# Substitutions in a designed minibinder against a putative pterin-4-alpha-carbinolamine dehydratase from Sulfolobales

The target is a putative pterin-4-alpha-carbinolamine dehydratase from Sulfolobales, and the binder is a minibinder of 63 residues.

Target sequence: MSGISSKELEELKINGWIVLENGKKIKKEFRFKDFKQSVDFLKDIQPSADALDHHPDVCVYYNRVVVELTTHDVGGLTDLDYKLAIKLDELYKMKTS

Starting design: MPKKRRRFRIHIKFSSNEADLDHVLDIVESLPERFEELDDDEDDELIIDVEVDDFKIRFVFRK

Backbone model:
Amino acid sequence: MSGISSKELEELKINGWIVLENGKKIKKEFRFKDFKQSVDFLKDIQPSADALDHHPDVCVYYNRVVVELTTHDVGGLTDLDYKLAIKLDELYKMKTS
Amino acid sequence: MPKKRRRFRIHIKFSSNEADLDHVLDIVESLPERFEELDDDEDDELIIDVEVDDFKIRFVFRK
């Protein structure tokens, strides 16, 4: 399990991910039309997270889905966090376009 | 006197071989409507924690 590169982290920042805890966690809020779309997004996340064997921590406030990513075993960011973040951005674009 | 916010918490934990997350999420989707039917002036909060394997989801509903 390798760490995230500075180039990868910069890409995530450009995509709207916020870096927290001195580089140990990333966070992004995904906004939807309504709660149903938030729930549909969660359903889409599961197969992608299962495929990576890496799962996000998620808070849902009706039409807003706040996702946090970190690798708990390491206490920081890894390439799994990067891969999952990219997949989440792809899923969001497909659902909102 | 200010009224204290009541917090209702539901924890649903299962493995993916015990239940389907999609079905659990469909149930959770229906809950805000029922929560809103509780007709009082309290600033109540419903928190539903769903955990399937390592996937942890918290829903926060406020009136």
């Amino acid at each position: 399990m390798s760490g995230i590169s500075s180039k990868e982290l910069e890409e995530l920042k450009i995509n709207g991910w916020i870096v927290l805890e001195n580089g140990k966690k990333i966070k992004k809020e995904f906004r939807f039309k309504d709660f149903k779309q938030s729930v549909d997004f969660l359903k889409d996340i599961q197969p992608s997270a299962d495929a990576l064997d890496h799962h996000p921590d998620v808070c849902v406030y009706y039409n807003r889905v706040v996702v946090e990513l970190t690798t708990h075993d390491v206490g920081g960011l890894t390439d799994l966090d990067y891969k999952l973040a990219i997949k989440l951005d792809e899923l969001y674009k497909m659902k909102t376009s | 006197m200010p009224k204290k916010r009541r917090r209702f918490r539901i924890h649903i934990k299962f493995s993916s071989n015990e239940a389907d997350l999609d079905h659990v999420l469909d149930i959770v989707e229906s809950l805000p409507e029922r929560f809103e039917e509780l007709d009082d002036d309290e600033d109540d909060e419903l928190i539903i924690d769903v955990e399937v394997d390592d996937f942890k989801i918290r829903f926060v509903f406020r009136k």

Every structure and every binding outcome described here is a computed prediction; none has been measured.

## Design 1: Leu25 and Pro32

I'd call methionine in place of Leu25 together with serine in place of Pro32 a loser for predicted binding, so the starting design remains the current lead. Both positions lie on the binder's first helix. Leu25 rests against Leu42 and Lys43 of the target; methionine keeps Lys43 but exchanges Leu42 for Val39. Pro32 sits against target Phe35, a contact that the small, polar serine nearly loses. The salt bridge between binder Asp26 and target Lys43 also disappears. Poorer hydrophobic packing may be the cause, but the two substitutions are not separated.

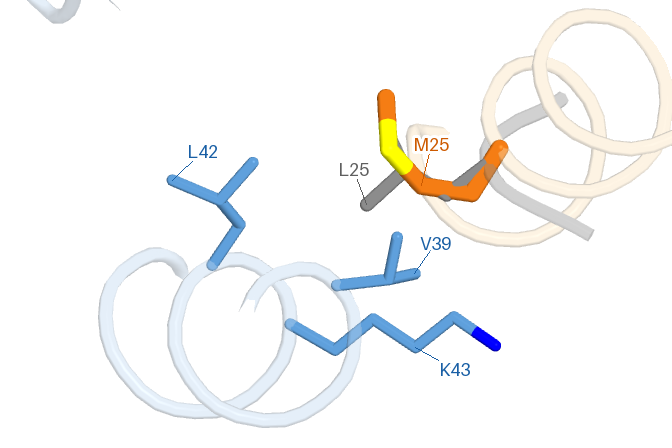
Methionine in place of Leu25 (new side chain orange, old one gray), with target residues Val39, Leu42 and Lys43 in blue. Each close-up shows one of several predicted models, with close polar atoms joined by dashes; the text goes by what most predictions agree on, which may be fewer bonds.

## Design 2: Phe59 and Phe61

If I had to sum up tyrosine in place of Phe59 and tyrosine in place of Phe61 in a word, it would be "worse", and by a large predicted margin; the current lead is unchanged. Both residues belong to the binder's third strand. In the lead, Phe59 packs against Phe35, Leu42 and Val60 of the target, and Phe61 against Phe35 and Tyr62. With tyrosines, the model settles on no dependable arrangement, so the new contacts cannot be read. A plausible reason is that the added hydroxyls suit these greasy surroundings poorly, though the pair leaves open which one matters more.

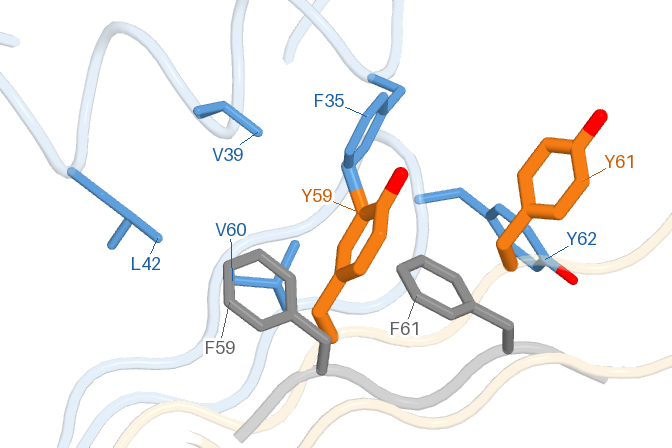
Tyrosine in place of Phe59 and of Phe61, with target residues Phe35, Val39, Leu42, Val60 and Tyr62.

## Design 3: Leu31

It is arginine in place of Leu31 whose consequences for binding are reported here: predicted binding worsens greatly, and the substitution is not kept. Leu31 is on the first helix but has no steady contact with the target, and neither does the arginine that replaces it. The interface contacts therefore do not explain the loss. One possibility is that Leu31 helps hold the binder's own fold together, where a long, charged side chain would be unwelcome.

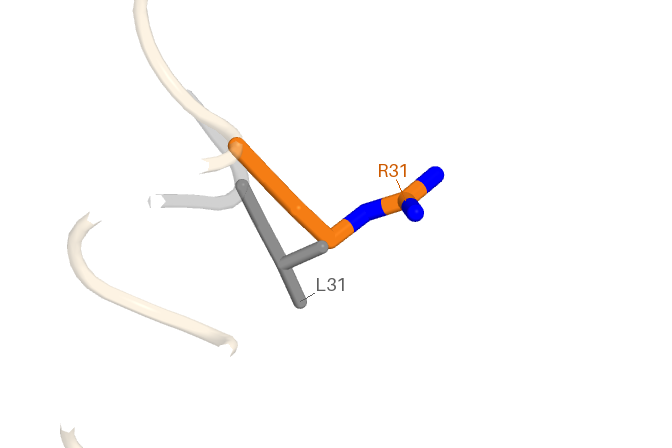
Arginine in place of Leu31, with no target residue close enough to be drawn.

## Design 4: Leu21 and Phe59

Note on isoleucine in place of Leu21 with histidine in place of Phe59: the pair greatly weakens predicted affinity for the target, and the starting design stays in the lead. Leu21, on the first helix, packs against target Gln46. Phe59, on the third strand, lies against Phe35, Leu42 and Val60. No reliable placement emerges for either new side chain. Histidine is more polar than phenylalanine and probably fits this hydrophobic patch less well, but the change at Leu21 may contribute too.

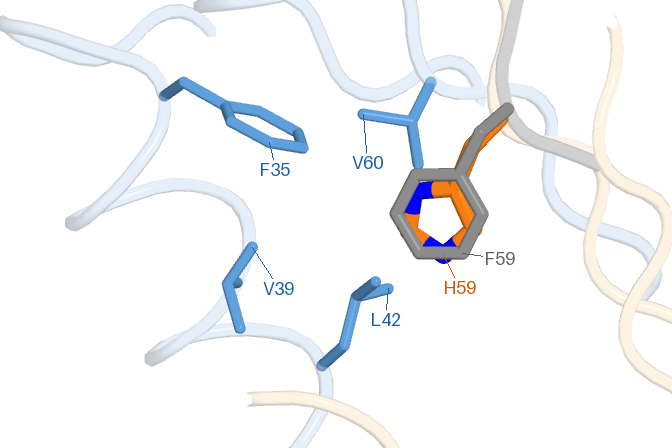
Histidine in place of Phe59, laid onto the earlier design's pose, with target residues Phe35, Val39, Leu42 and Val60.

## Design 5: Asp22 and Arg62

The variant with valine in place of Asp22 and leucine in place of Arg62 shows essentially unchanged predicted binding; neither substitution is carried forward. Asp22, on the first helix, touches target Lys43, and valine does the same. Arg62, near the end of the third strand, takes part in a hydrogen bond to target Tyr62 through its backbone, and leucine retains it. That the bond does not depend on the side chain probably helps explain the tolerance. Binder Glu29 now comes near target Asp40, a pairing of like charges, without visible cost overall.

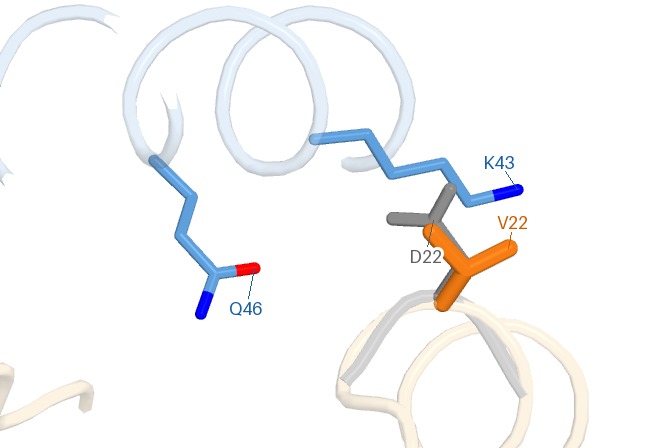
Valine in place of Asp22, with target residues Lys43 and Gln46.

## Design 6: Leu25 and Asp26

Logged here is lysine in place of Leu25 with asparagine in place of Asp26; predicted affinity for the target worsens greatly, and the current lead stands. On the first helix, Leu25 packs against target Leu42 and Lys43, while its neighbour Asp26 forms a salt bridge with Lys43. The model gives no trustworthy position for the replacements. The likely difficulty is electrostatic: a positive charge arrives near Lys43 just as a negative one is removed. The two effects cannot be told apart here.

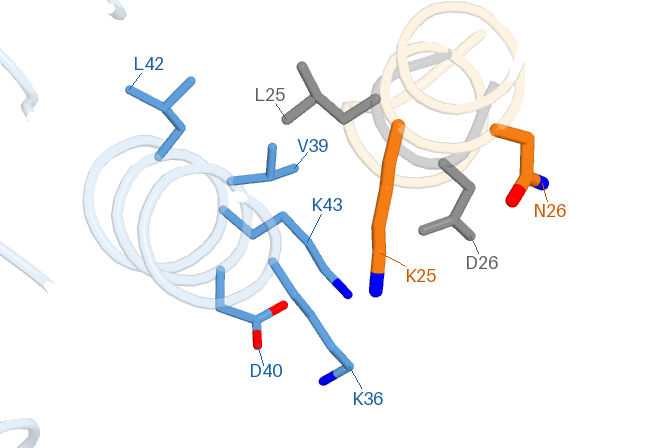
Lysine in place of Leu25 and asparagine in place of Asp26, with target residues Lys36, Val39, Asp40, Leu42 and Lys43.

## Design 7: Leu25

I'd call threonine in place of Leu25 a clear loser for predicted binding, far behind the current lead, which is retained. This substitution stands alone, so the loss belongs to position 25 itself. Leucine covers Leu42 and Lys43 of the target from the first helix; with threonine, the modelled interface is too uncertain to list contacts. Threonine is smaller and more polar, and presumably fills the hydrophobic space beside Leu42 less well.

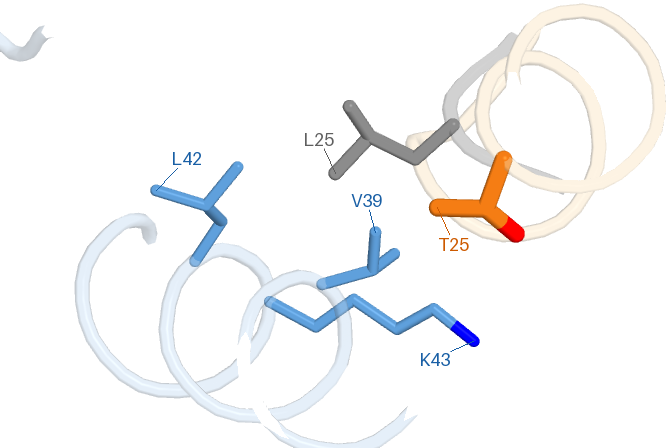
Threonine in place of Leu25, with target residues Val39, Leu42 and Lys43.

## Design 8: Arg58 and Arg62

If I had to sum up glutamate in place of Arg58 and proline in place of Arg62 in a word, it would again be "worse", with a large predicted drop; the lead does not change. Arg58, on the third strand, shares backbone hydrogen bonds with target Val58 and Val60 and packs against Cys59. Glutamate preserves the backbone bonds but loses the Cys59 contact. At position 62, proline gives up the backbone hydrogen bond to target Tyr62 and hardly meets that residue. Proline's poor fit to strand hydrogen bonding is a likely contributor, since leucine at 62 keeps the bond, but the share due to glutamate is unknown.

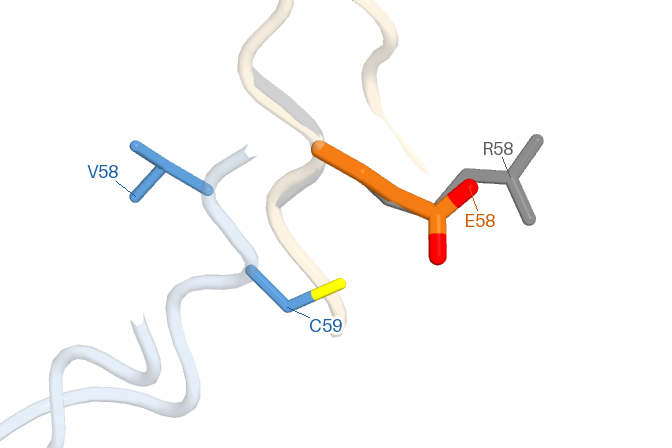
Glutamate in place of Arg58, with target residues Val58 and Cys59.

## Design 9: Leu21 and Phe59

It is phenylalanine in place of Leu21 with glutamine in place of Phe59 whose consequences are reported here: predicted binding worsens greatly, and the pair is dropped. The starting contacts are Leu21 against target Gln46, and Phe59 against Phe35, Leu42 and Val60. Neither replacement can be placed with assurance. Glutamine is polar and lacks an aromatic ring, so it probably makes a poor substitute among these hydrophobic residues. The larger side chain at position 21 remains a possible second cause.

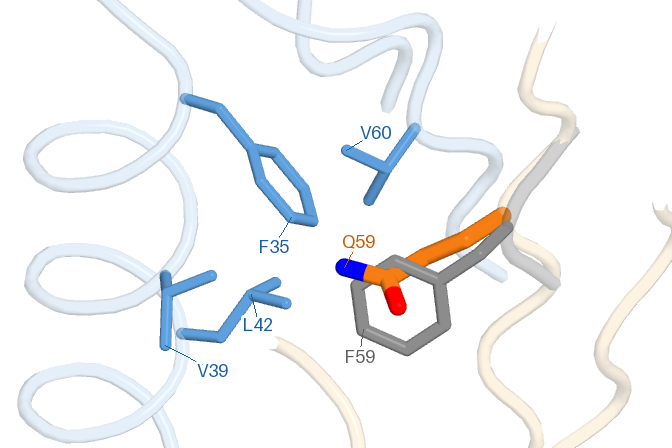
Glutamine in place of Phe59, laid onto the earlier design's pose, with target residues Phe35, Val39, Leu42 and Val60.

## Design 10: Pro32

Note on arginine in place of Pro32: it leaves predicted affinity for the target about as it is, and the starting design remains the current lead. At this point on the first helix, proline leans on target Phe35. Arginine keeps that contact and also reaches Tyr62, as its greater length allows. Nearby, Leu25 gains contact with target Val39 while Glu29 loses Lys36. The small gains and losses may simply offset one another.

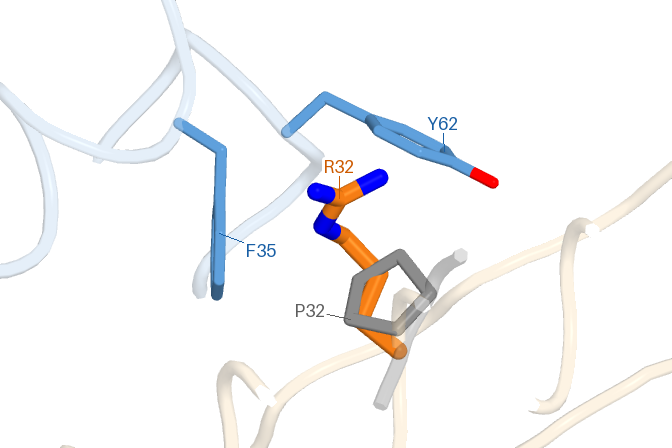
Arginine in place of Pro32, with target residues Phe35 and Tyr62.

## Design 11: Asn17

The variant with serine in place of Asn17 shows roughly unchanged predicted binding and does not displace the current lead. Asn17 occupies a loop of the binder and has no steady contact with the target; serine has none either. Exchanging one small polar residue for another away from the interface would be expected to matter little, which agrees with the prediction.

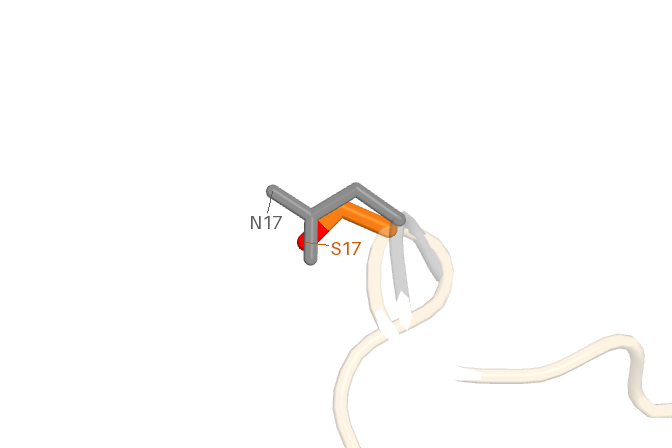
Serine in place of Asn17, with no target residue close enough to be drawn.

## Design 12: Asp22

Logged here is alanine in place of Asp22; predicted affinity for the target is maintained, at about the level of the current lead, which stays as it was. Asp22 packs against target Lys43 from the first helix, and the much smaller alanine still does so. Although aspartate and lysine carry opposite charges, the model shows no salt bridge between them. This suggests that the negative charge at position 22 contributes little.

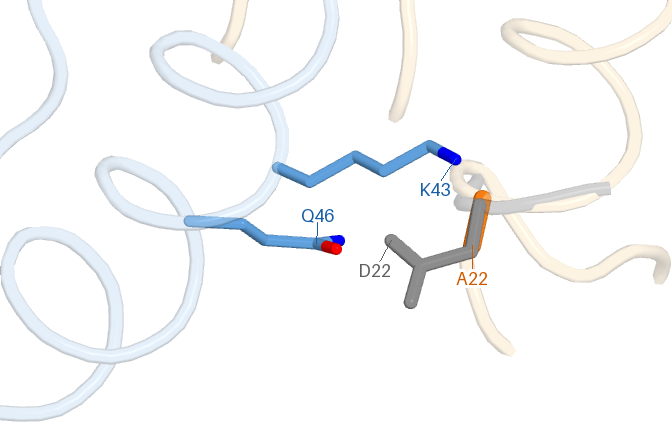
Alanine in place of Asp22, with target residues Lys43 and Gln46.

## Design 13: Asp22 and Leu25

I'd call tyrosine in place of Asp22 with methionine in place of Leu25 a loser for predicted binding, and by a wide margin; the lead is kept. Tyrosine still touches target Lys43. Methionine again trades Leu42 for Val39 while holding on to Lys43, and binder Glu29 moves near the like-charged Asp40. The lost Leu42 contact may be part of the problem, and the bulk of tyrosine may be another, but this design cannot divide the blame.

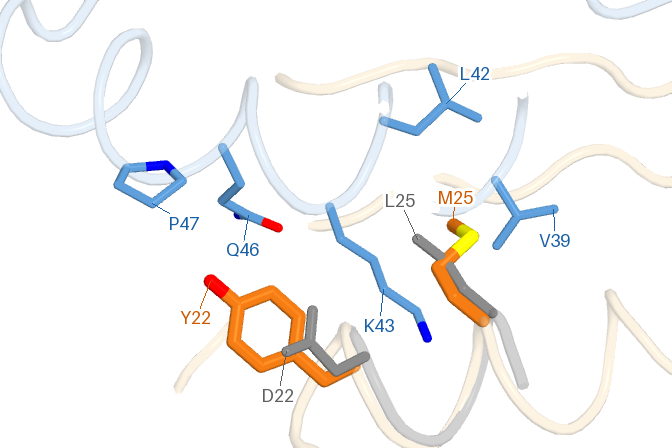
Methionine in place of Leu25 and tyrosine in place of Asp22, with target residues Val39, Leu42, Lys43, Gln46 and Pro47.

## Design 14: Glu29 and Asp54

If I had to sum up glutamine in place of Glu29 and asparagine in place of Asp54 in a word, it would be "neutral" for predicted binding, and the starting design continues as the lead. Glu29, on the first helix, packs against Phe35, Lys36 and Val39 of the target; glutamine retains all three. Asp54, in a loop, meets His55, and so does asparagine. Each replacement is close in size to the original but uncharged, which suggests that shape matters more than charge at these two places.

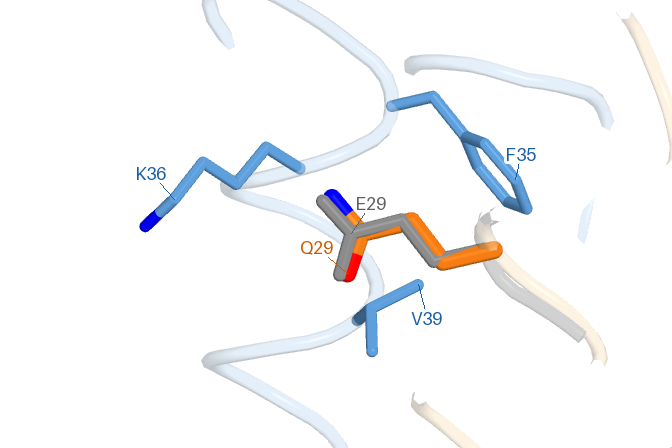
Glutamine in place of Glu29, with target residues Phe35, Lys36 and Val39.

## Design 15: Asp44

It is threonine in place of Asp44 whose consequences for binding are reported here: predicted binding improves, and the substitution is carried forward in a new current lead. Asp44 lies on the binder's second strand, without steady contact with the target, and threonine makes none either. Elsewhere, binder Glu29 loses its contact with target Phe35 and comes near Asp40, changes that would not obviously help. The contacts therefore leave the gain unexplained.

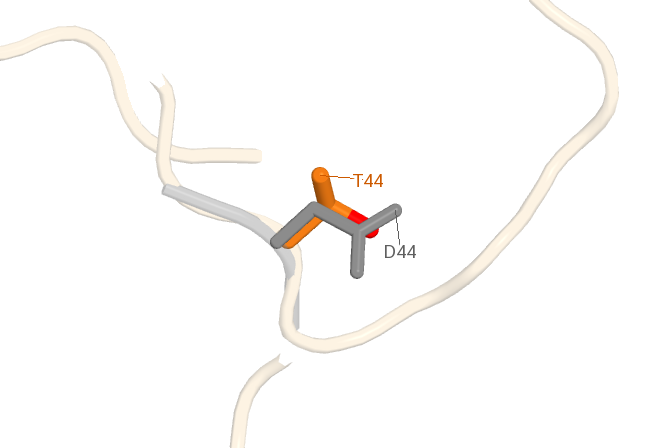
Threonine in place of Asp44, with no target residue close enough to be drawn.

## Design 16: Pro32 and Lys56

Note on arginine in place of Pro32 with serine in place of Lys56, both added to the Thr44 lead: together they greatly weaken predicted affinity for the target, and that lead is retained. In it, Pro32 already touches target Phe35 and Tyr62, as arginine does. Lys56, on the third strand, pairs with target Val58 through backbone hydrogen bonding, which serine preserves. Binder Glu36 even gains a hydrogen bond to Tyr62, while Leu25 loses Leu42. Arginine at 32 was neutral alone in the starting design, so suspicion falls on serine, but the contacts do not settle the matter.

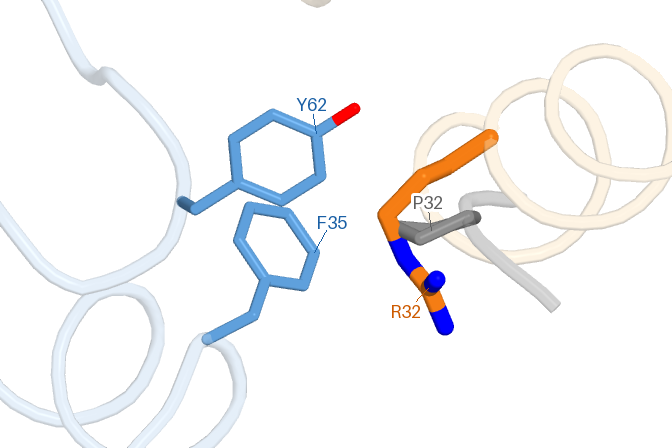
Arginine in place of Pro32, with target residues Phe35 and Tyr62.

## Design 17: Lys4 and Asp22

The variant with proline in place of Lys4 and alanine in place of Asp22 shows better predicted binding than the Thr44 lead, and both substitutions are carried forward. Lys4 is in a loop near the start of the binder, with no steady target contact before or after. Alanine keeps the contact with target Lys43. Because alanine at 22 was neutral by itself in the starting design, proline may supply the gain, or the combination may; the contacts do not show which.

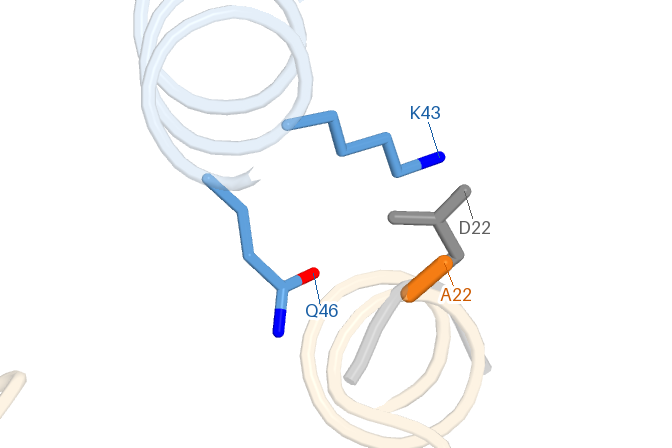
Alanine in place of Asp22, with target residues Lys43 and Gln46.

## Design 18: Phe55 and Ile57

Logged here is leucine in place of Phe55 with valine in place of Ile57; predicted affinity for the target worsens, and the current lead is unchanged. On the third strand, Phe55 packs against Ile45, Gln46, His55 and Pro56 of the target. Leucine keeps only Gln46 and Pro56. Valine, one carbon shorter than isoleucine, still meets Leu42 and Val58. The loss of aromatic bulk at position 55 is the more visible change, though the trimming at 57 could also contribute.

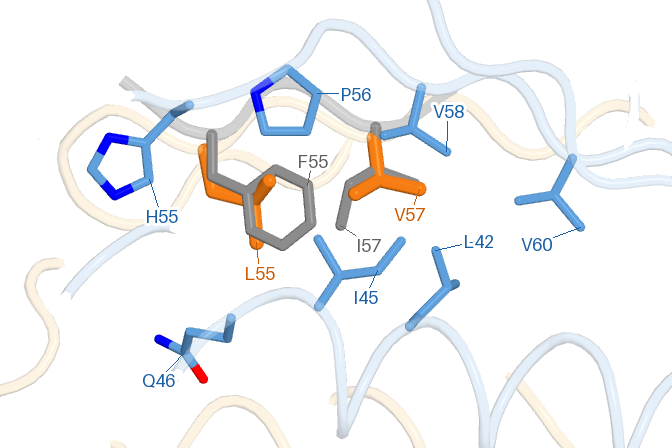
Leucine in place of Phe55 and valine in place of Ile57, with target residues Leu42, Ile45, Gln46, His55, Pro56, Val58 and Val60.

## Design 19: Leu25

I'd call valine in place of Leu25 a loser for predicted binding, far below the current lead, which is therefore kept. From the first helix, valine still touches target Lys43 but meets Val39 instead of Leu42. Glu29 is no longer near the like-charged Asp40, yet this apparent relief does not rescue the design. Valine is hydrophobic like leucine but shorter, so the missing reach is a reasonable explanation.

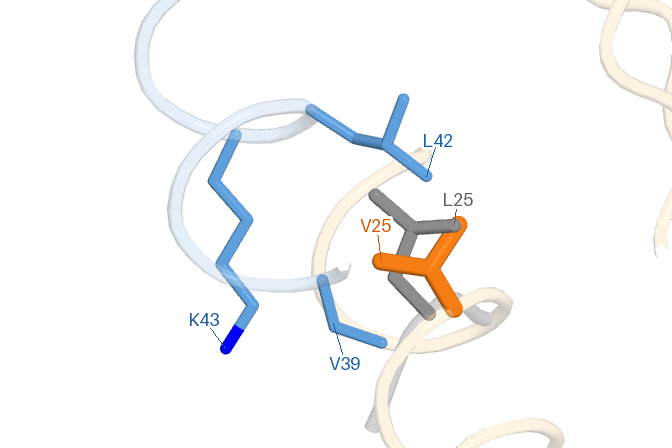
Valine in place of Leu25, with target residues Val39, Leu42 and Lys43.

## The best design and what the target favors

The best predicted design is the starting sequence with proline in place of Lys4, alanine in place of Asp22 and threonine in place of Asp44.

Final design: MPKPRRRFRIHIKFSSNEADLAHVLDIVESLPERFEELDDDEDTELIIDVEVDDFKIRFVFRK

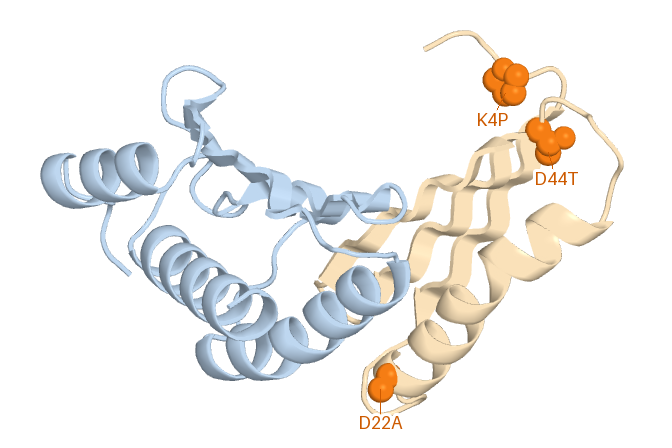
The whole final complex, with the target pale blue, the binder pale orange and the side chains that differ from the start shown as orange spheres.

The predictions favor a binder that lays a hydrophobic helix face and a strand against the target's helical residues 35 to 46 and its strand at 57 to 61. Leu25 is the clearest requirement: threonine and valine each fail alone, and the designs containing methionine or lysine there also lose. Leucine's contact with target Leu42 is worth protecting, as, probably, is the salt bridge from Asp26 to Lys43.

On the binder's third strand, large hydrophobic side chains are favored at 55, 57, 59 and 61. Every design that replaces Phe59 with a more polar residue does much worse, although each also carries another change. The backbone hydrogen bonds along this strand should be kept, so proline at 62 is best avoided, whereas leucine there appears harmless. Glutamate at 58 and serine at 56 are doubtful, since both appear only in losing pairs.

Other positions are more forgiving. Position 22 accepts alanine, and valine in a neutral pair, but tyrosine is a risk. Position 32 tolerates arginine in the starting design, and uncharged counterparts of Glu29 and Asp54 are tolerated together. Away from the interface, Leu31 should not become arginine, while threonine at 44 helps and proline at 4 may. Contacts alone, then, do not account for everything the predictions reward.